# Designing an antibody Fv against an FHA domain-containing protein

The target is an FHA domain-containing protein from Pseudomonadota: MASLSQLVDSVVVTTFEVDKPEVRVGRRADNDIRIDEISVSGHHALIECVANAYLEGTVDYYITDRSSTNGTFVNDLRISDRQRLNSGDRVRIGWNEFRFVDEDESAMEKTAYILD

The starting Fv, numbered sequentially along each chain: VH: QVQLVQSGGEVKKPGASVKVSCKASGYTFTNFLISWVRQAPGQGLEWMGWIHFSKGFTNYEQKFQGRVTMTTDTSTGTAYMELRSLTSDDTAVYYCARTPLPTYEHPGIAAMDVWGQGTTVTVSS VL: DIQLTQSPDSLAVSLGERATINCKSSQSLFNEDYDKDFLAWYQQKPGQPPKLLIYWASTRESGVPDRFSGSGSGTDFTLTISSLQAEDVAVYYCQQNHNGLFTFGGGTKVDIK

A model of the two together, with the target as the first chain:
């Protein structure tokens, strides 16, 4: 299960589910995640959910910019190509900040480390 | 009147850093980007990146990732660009320039409408 | 990322004659949210910062003389100076905005013949 949570001053104000093979992100109403804010392009970004060939039952997530005006950023870096999303990544779409969470990746990461 | 006034020229040694200031006046800062553009002697214009003046979000050109830091001080209306690990290839005039963002009443122009006077940075041994 | 190619690199034109500068983009510059091509033109005289002439491919910035005009769409754009004046000796740059990036063409130097 994955989500994209919008942040305002580091506080989650809205959470969107990433629950389709292709999740369209943009300002226009035909997107799966609609961000009705003027800095967001009508068809801004695409999040893809791809079955992992090596870890059966898991999904990898990718984000692509769809020729937006203001760009798409992952961890403060503008993306120019298809970019893998990891749990905890910060995503910026226009002037809108989000946190991406992949609960399966987070659970696996937690199990793999015994750290305090 | 709308103005961007930059700090004075600087001479630096290789490996040093430079921080150029750009003071904005005569307009409301909240709906503008500040771009930094440089021009080496006899060369064309090279866009380095922009910063959203009020929100502080940055966007750096790949060539400068890891070497540049852009900041703003909204209380003084000043933008800053810091370039680290200087080499002789960084000898250039550095400009700040603004871009209006779209609003419901003012569509964006996707261009730099007001430019600072430029700051000459010379990097030599 | 989008590349802009300007031609020619330099141009010599007699006073009062027409100067034509081309800018070609590797991808369409049409922005569907604004129904505009995001292509701008700048003039830079020696020792001066650049000055915005044209935005949205064909819209003149306030205070720019009527002899400057922009045309084109998609990937092919032209700056025209209908009657070259002595004060028009400069380097001209095209610029695009796409995917958060601002990119300049290589410049075209215009001189009097």
């Amino acid at each position: 299960m994955a989500s994209l949570s919008q942040l305002v001053d580091s506080v989650v104000v809205t959470t969107f589910e990433v629950d389709k093979p292709e999740v369209r992100v943009g300002r226009r109403a035909d997107n799966d995640i609609r961000i009705d804010e003027i800095s967001v392009s009508g068809h801004h970004a695409l999040i893809e959910c791809v079955a992992n060939a090596y870890l059966e039952g898991t999904v990898d997530y990718y984000i692509t910019d769809r020729s937006s005006t203001n760009g798409t950023f992952v961890n403060d870096l503008r993306i120019s190509d298809r970019q893998r999303l990891n749990s905890g990544d910060r995503v910026r779409i226009g002037w809108n900040e989000f946190r991406f969470v992949d609960e399966d990746e987070s659970a696996m990461e937690k199990t793999a480390y015994i750290l305090d | 009147q709308v103005q961007l006034v930059q700090s004075g020229g600087e001479v630096k040694k290789p490996g040093a850093s430079v921080k150029v200031s750009c003071k904005a006046s005569g307009y409301t800062f909240t709906n503008f980007l500040i771009s930094w553009v440089r021009q080496a002697p006899g060369q064309g214009l090279e866009w380095m990146g922009w910063i959203h003046f009020s929100k502080g979000f940055t966007n750096y050109e790949q060539k400068f990732q890891g070497r540049v830091t852009m900041t703003t001080d909204t209380s003084t209306g000043t933008a800053y660009m810091e370039l680290r690990s200087l080499t002789s290839d960084d000898t250039a005039v550095y400009y700040c320039a603004r871009t209006p963002l779209p609003t419901y009443e003012h569509p964006g122009i996707a261009a730099m409408d007001v430019w600072g006077q430029g700051t000459t940075v010379t990097v030599s041994s | 990322d989008i590349q802009l190619t300007q031609s020619p690199d330099s141009l010599a034109v007699s006073l009062g004659e027409r100067a034509t500068i081309n800018c070609k983009s590797s991808q369409s510059l049409f922005n569907e949210d604004y129904d505009k091509d995001f292509l701008a033109w700048y003039q830079q005289k020696p020792g001066q910062p650049p000055k915005l002439l044209i935005y949205w491919a064909s819209t003149r910035e306030s205070g720019v003389p009527d002899r400057f005009s922009g045309s084109g769409s998609g990937t092919d754009f032209t700056l025209t100076i209908s009657s070259l004046q002595a004060e028009d000796v400069a380097v001209y740059y095209c610029q695009q905005n796409h995917n958060g990036l601002f990119t300049f063409g290589g410049g075209t130097k215009v001189d009097i013949k």

All structures and binding outcomes here are computed predictions, not measurements.

## Round 1

Problem: What do VH L33E in CDR-H1 and VH N59F in CDR-H2 do to the starting design?

Solution: Predicted binding is much weaker, so the start remains the incumbent, the best design so far. VH L33 originally rests against target W95, and VH N59 against target F73. The mutant cannot be placed reliably. Burying glutamate against tryptophan may be costly, but neither mutation is tested alone.

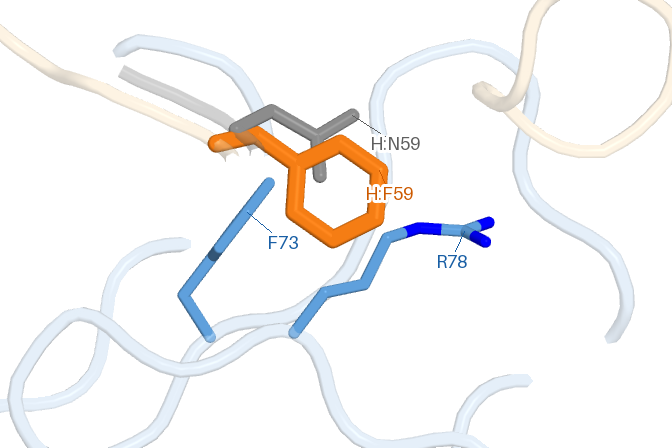
VH N59F beside target F73 and R78, with the old side chain gray, the new one orange and target residues blue. Here and below, any dashes link polar atoms that lie close in one sampled model; the text goes by what most predictions agree on, which may be fewer bonds.

## Round 2

Problem: How does the Fv fare with VH F57Y in CDR-H2 and VH P102D in CDR-H3?

Solution: The pair gives stronger predicted binding, and both mutations carry forward. VH Y57 keeps the ring's contacts with target R92, W95 and E97 and adds a hydrogen bond to E97, a natural partner for a hydroxyl. VH D102 touches target I38 as proline does. Elsewhere, VL D33 loses its salt bridge to target R27. The new bond may help, though either mutation could supply the gain.

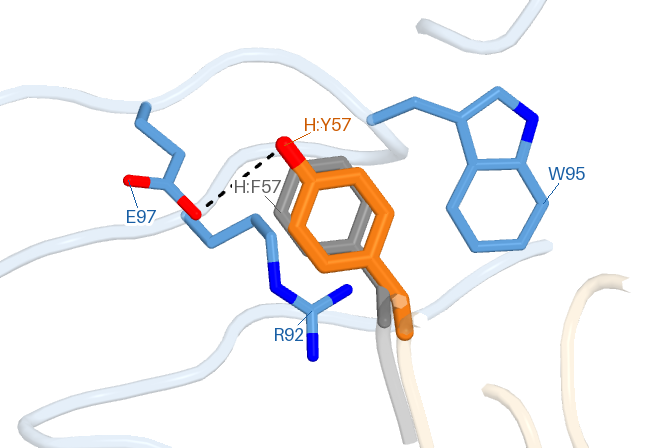
VH F57Y with target R92, W95 and E97.

## Round 3

Problem: What follows from VH L33V in CDR-H1 plus VL D33Y in CDR-L1?

Solution: The incumbent stays, because predicted binding is far weaker. Before mutation, VH L33 contacts target W95 and VL D33 hydrogen-bonds to the backbone of target G42. Afterward, no dependable complex emerges. Valine may lack leucine's fit, or tyrosine may substitute poorly for a small acid.

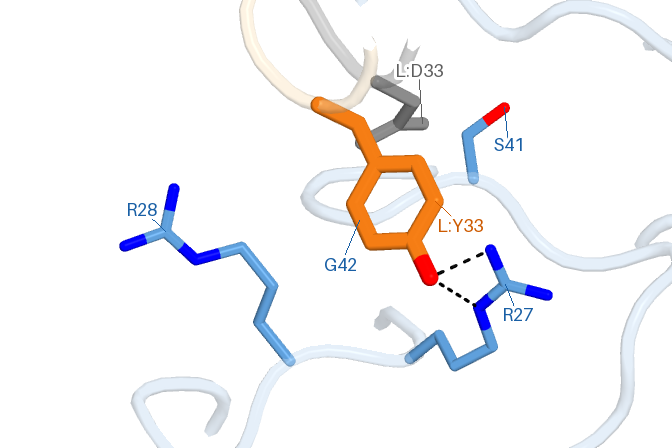
VL D33Y with target R27, R28, S41 and G42.

## Round 4

Problem: VL E32R and VL D33H replace neighboring acids in CDR-L1. What happens?

Solution: Much weaker predicted binding rules out the pair. VL R32 gives up glutamate's hydrogen bond to target H43 and sits near the similarly charged target R66. VL H33 keeps the bond to target G42 and lies against target S41 through H43. Hydrogen bonds from VH Y57 to target E97 and VL H98 to target S67 disappear. Losing aspartate near target arginines may contribute, but the two effects are not separated.

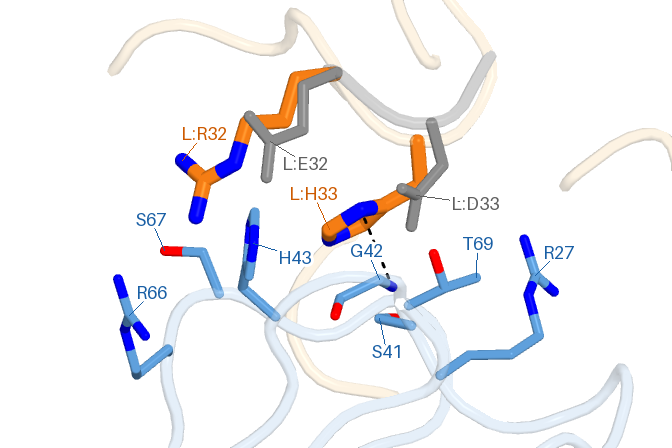
VL E32R and VL D33H amid target residues including G42, H43 and R66.

## Round 5

Problem: What is the effect of VH W50K in CDR-H2 with VL G100H in CDR-L3?

Solution: Predicted binding becomes far weaker, and neither is kept. In the incumbent, VH W50 nestles against target F73 and W95, while VL G100 shares a backbone hydrogen bond with target T69. The mutant's placement is too uncertain to read. Lysine may forfeit aromatic packing, and glycine's position may have little room for a side chain.

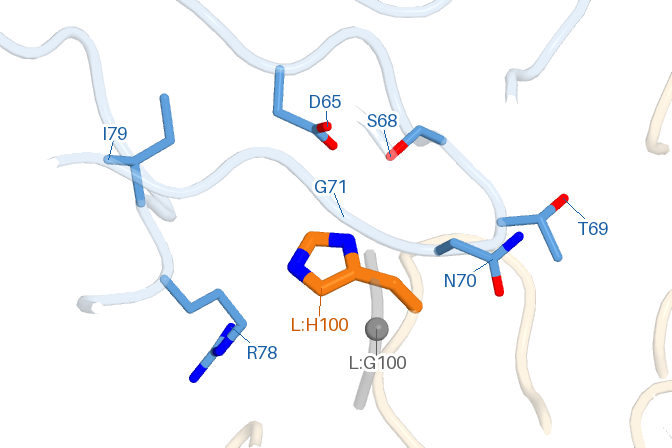
VL G100H with nearby target residues, including S68, T69 and N70.

## Round 6

Problem: How do two leucine replacements, VH L33F in CDR-H1 and VL L101F in CDR-L3, compare with the incumbent?

Solution: They make predicted binding much weaker and are dropped. Like the leucines, VH F33 meets target W95 and VL F101 meets target R78. Rigid rings might fit less comfortably, but the contacts do not explain the loss.

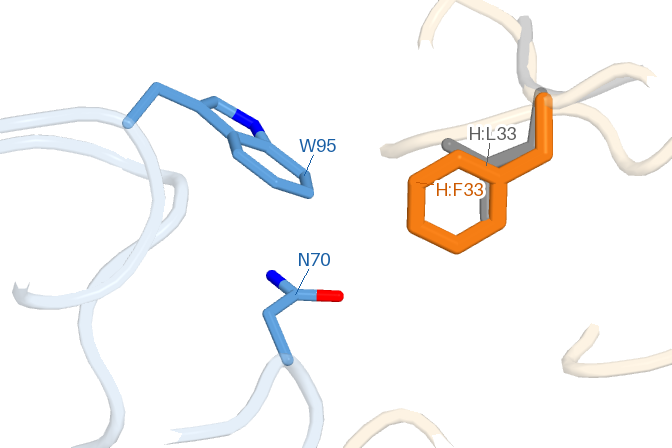
VH L33F with target N70 and W95.

## Round 7

Problem: What does VH T103K in CDR-H3 do alone?

Solution: With lysine, predicted binding is far weaker, so threonine stays. Both residues only graze target I38. However, VH D102 loses its packing against target I38, and VH Y57 against target E97. The longer, charged side chain may therefore disturb how VH sits.

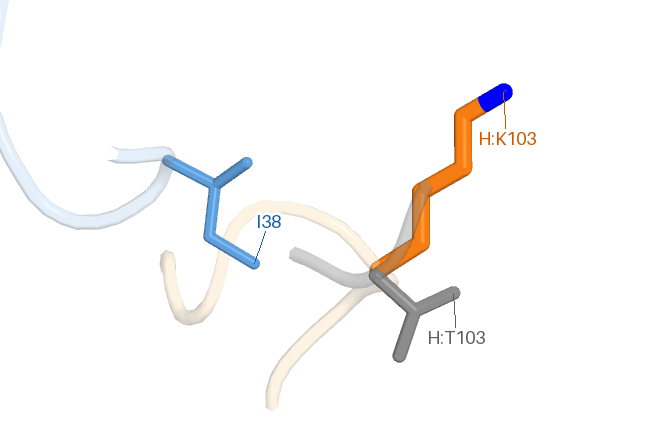
VH T103K beside target I38.

## Round 8

Problem: How does VL N97Y in CDR-L3 affect the design?

Solution: Predicted binding is stronger, making this the new incumbent. Asparagine scarcely reaches target T69, whereas tyrosine lies against it and hydrogen-bonds to target N70. A larger side chain with a polar tip appears to suit this loop.

VL D33 also gains contact with target S41, and VL N99 a backbone hydrogen bond with target T69. In exchange, VL H98 loses its hydrogen bond to target S67, and packing lapses between VH Y57 and target E97 and between VL N99 and target D65.

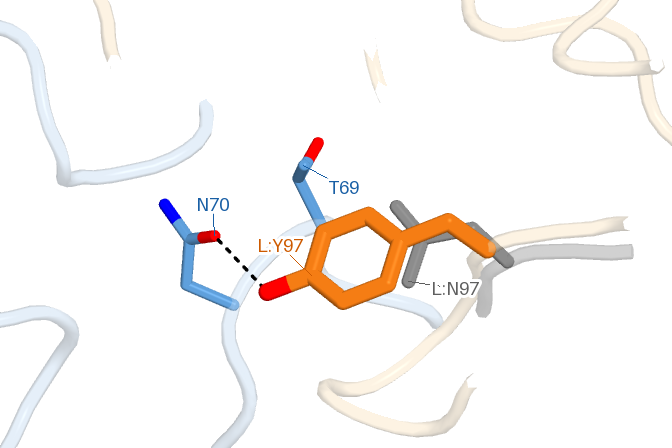
VL N97Y with target T69 and N70.

## Round 9

Problem: What results from VL D33I in CDR-L1 together with VL Y97R in CDR-L3?

Solution: The result is much weaker predicted binding, and the incumbent holds. Its VL D33 now forms a salt bridge with target R28 besides engaging target S41 and G42, while VL Y97 meets target T69 and N70. The mutant has no trustworthy docked arrangement. Isoleucine cannot form a salt bridge and arginine lacks tyrosine's ring, so either could be responsible.

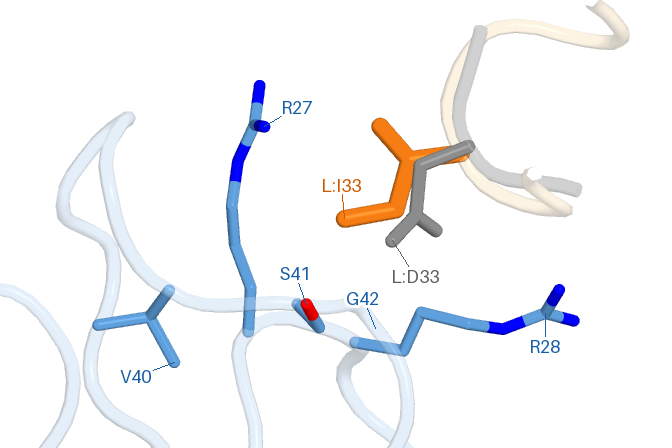
VL D33I with target R27, R28, V40, S41 and G42.

## Round 10

Problem: Where do VL D33T in CDR-L1 and VL L101Y in CDR-L3 leave the design?

Solution: They leave predicted binding weaker and are not retained. VL T33 preserves the hydrogen bond to target G42 but loses the target R28 salt bridge and S41 contact. VL Y101 leans on target R78, as leucine does. New contacts from VH N59 to target R78 and VL N99 to target D65 do not compensate. The missing charge is a plausible, unisolated cause.

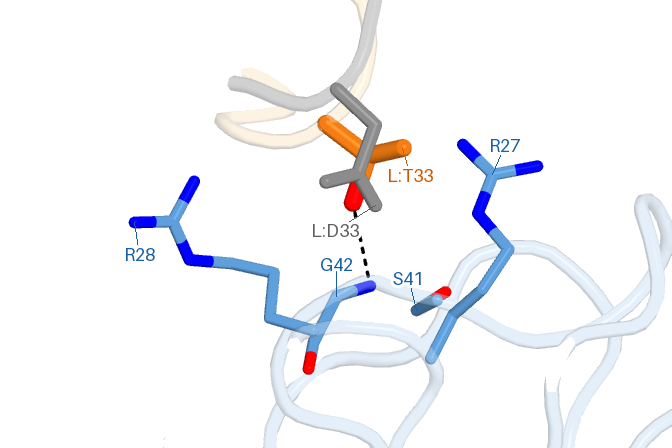
VL D33T with target R27, R28, S41 and G42.

## Round 11

Problem: What happens when VL E32R accompanies VL F38N, both in CDR-L1?

Solution: Predicted binding is about the same, and the incumbent remains. VL E32 now only brushes target R28, as VL F38 does target T69, and neither replacement makes a lasting contact. This tolerance hints that VL D33H matters more in round 4, although the incumbent differs.

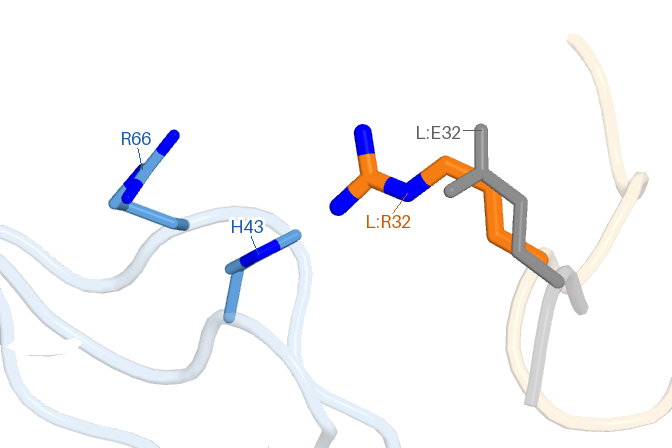
VL E32R with target H43 and R66.

## Round 12

Problem: Does VH T58V in CDR-H2 alter predicted binding?

Solution: It is essentially unchanged, and threonine is retained. VH T58 hydrogen-bonds through its backbone to target R92, while valine only skims target F73, D76 and R92. The side chains have similar shapes, and the hydroxyl seems dispensable.

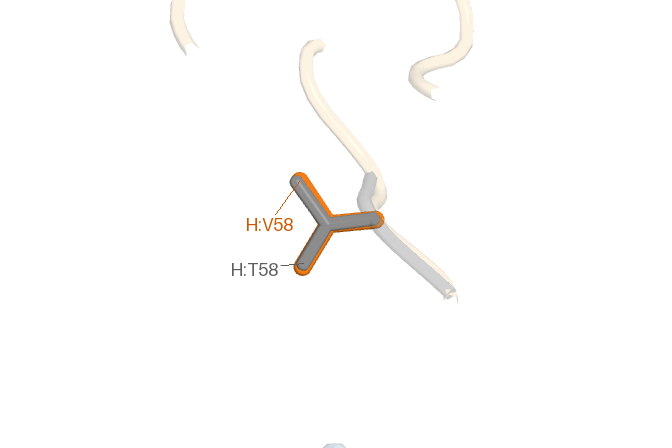
VH T58V, with no target residue close enough to draw.

## Round 13

Problem: What comes of VL H98L in CDR-L3?

Solution: This single mutation makes predicted binding far weaker and is discarded. Leucine touches target S67 just as histidine does, but VL N99 loses its backbone bond to target T69, and VL D1 its salt bridge to target R78. VH T103 replaces VH D102 against target I38, and VH Y104 meets target R27. Histidine's flat, polar ring may help seat CDR-L3 on the target's polar loop.

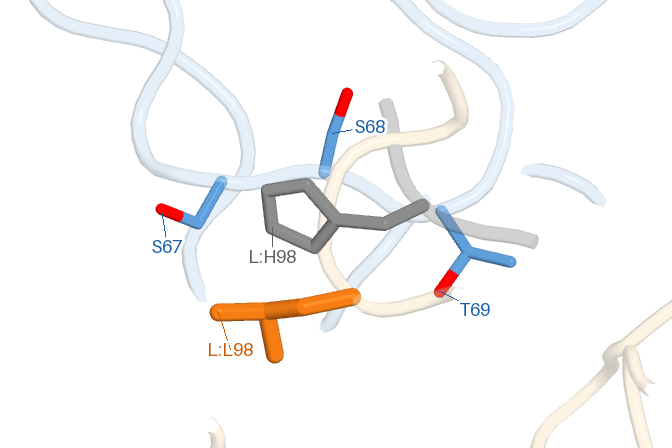
VL H98L with target S67, S68 and T69.

## Round 14

Problem: How does the Fv respond to VH L101W in CDR-H3 and VL G100D in CDR-L3?

Solution: Binding is predicted to be much weaker, so the incumbent stands. VH L101 normally contacts target W95, and VL G100 pairs with the backbone of target T69. The mutant model is too uncertain to assign contacts. Both replacements add bulk, so crowding at either site is possible.

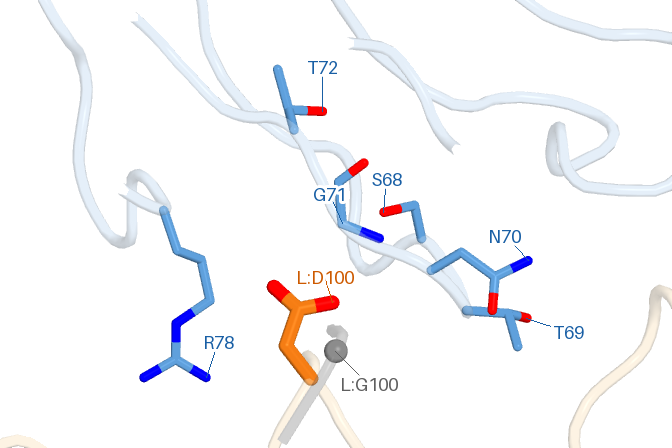
VL G100D with target S68 through T72 and R78.

## Round 15

Problem: What difference does VL N31R in CDR-L1 make?

Solution: Predicted binding holds roughly level, and the mutation is not adopted. Arginine keeps asparagine's hydrogen bond to target T69 and adds one to the backbone of target S67. VH Y104 gains a bond to the backbone of target I38, while VL D33 loses contact with target S41. Extra hydrogen bonds need not bring a net gain.

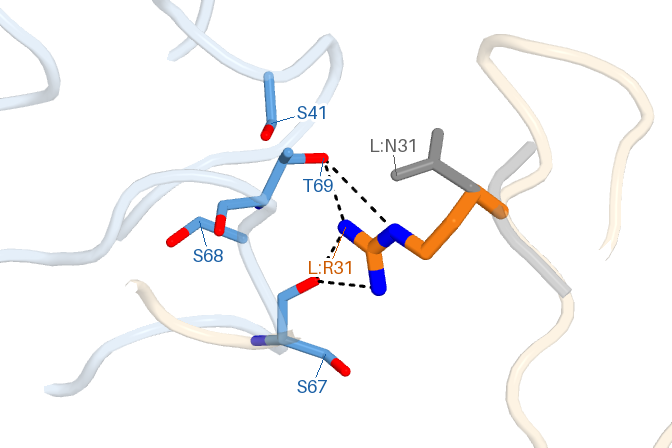
VL N31R with target S41, S67, S68 and T69.

## What this target wants

The best design carries VH F57Y, VH P102D and VL N97Y, and its predicted binding is much stronger than the start's, with a confidently modelled interface.

Final sequence: VH: QVQLVQSGGEVKKPGASVKVSCKASGYTFTNFLISWVRQAPGQGLEWMGWIHFSKGYTNYEQKFQGRVTMTTDTSTGTAYMELRSLTSDDTAVYYCARTPLDTYEHPGIAAMDVWGQGTTVTVSS VL: DIQLTQSPDSLAVSLGERATINCKSSQSLFNEDYDKDFLAWYQQKPGQPPKLLIYWASTRESGVPDRFSGSGSGTDFTLTISSLQAEDVAVYYCQQYHNGLFTFGGGTKVDIK

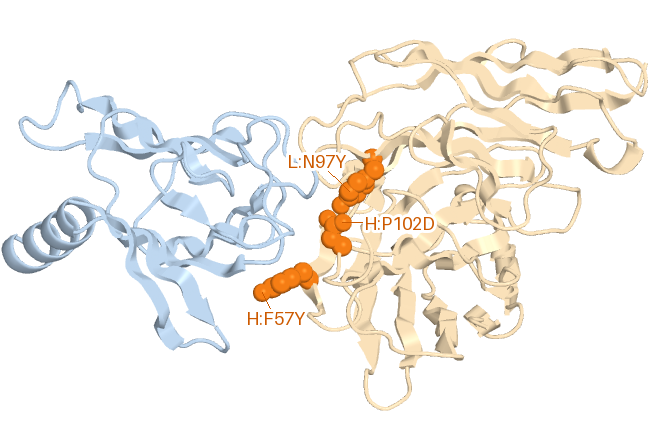
The final complex, with the target pale blue, the Fv pale orange and side chains that differ from the start as orange spheres.

Around target F73 and W95, the predictions favor aromatic and aliphatic packing from VH L33, W50, Y57 and L101. Tyrosine at VH 57 and aspartate at VH 102, beside target I38, are supported only as a pair.

Along target S67 through N70, they favor a close, polar fit: tyrosine at VL 97, histidine at VL 98, and backbone hydrogen bonds from VL N99 and G100. The acids VL D33 and framework VL D1 complement target R28 and R78, respectively. VL 31, 32 and 38 and VH 58 appear more tolerant.

The predictions argue most directly against VL H98L and VH T103K. On evidence from paired mutations only, they also discourage replacing VH L33, VH W50, VL D33 or VL G100, or putting aromatic rings at position 101 of either Fv chain.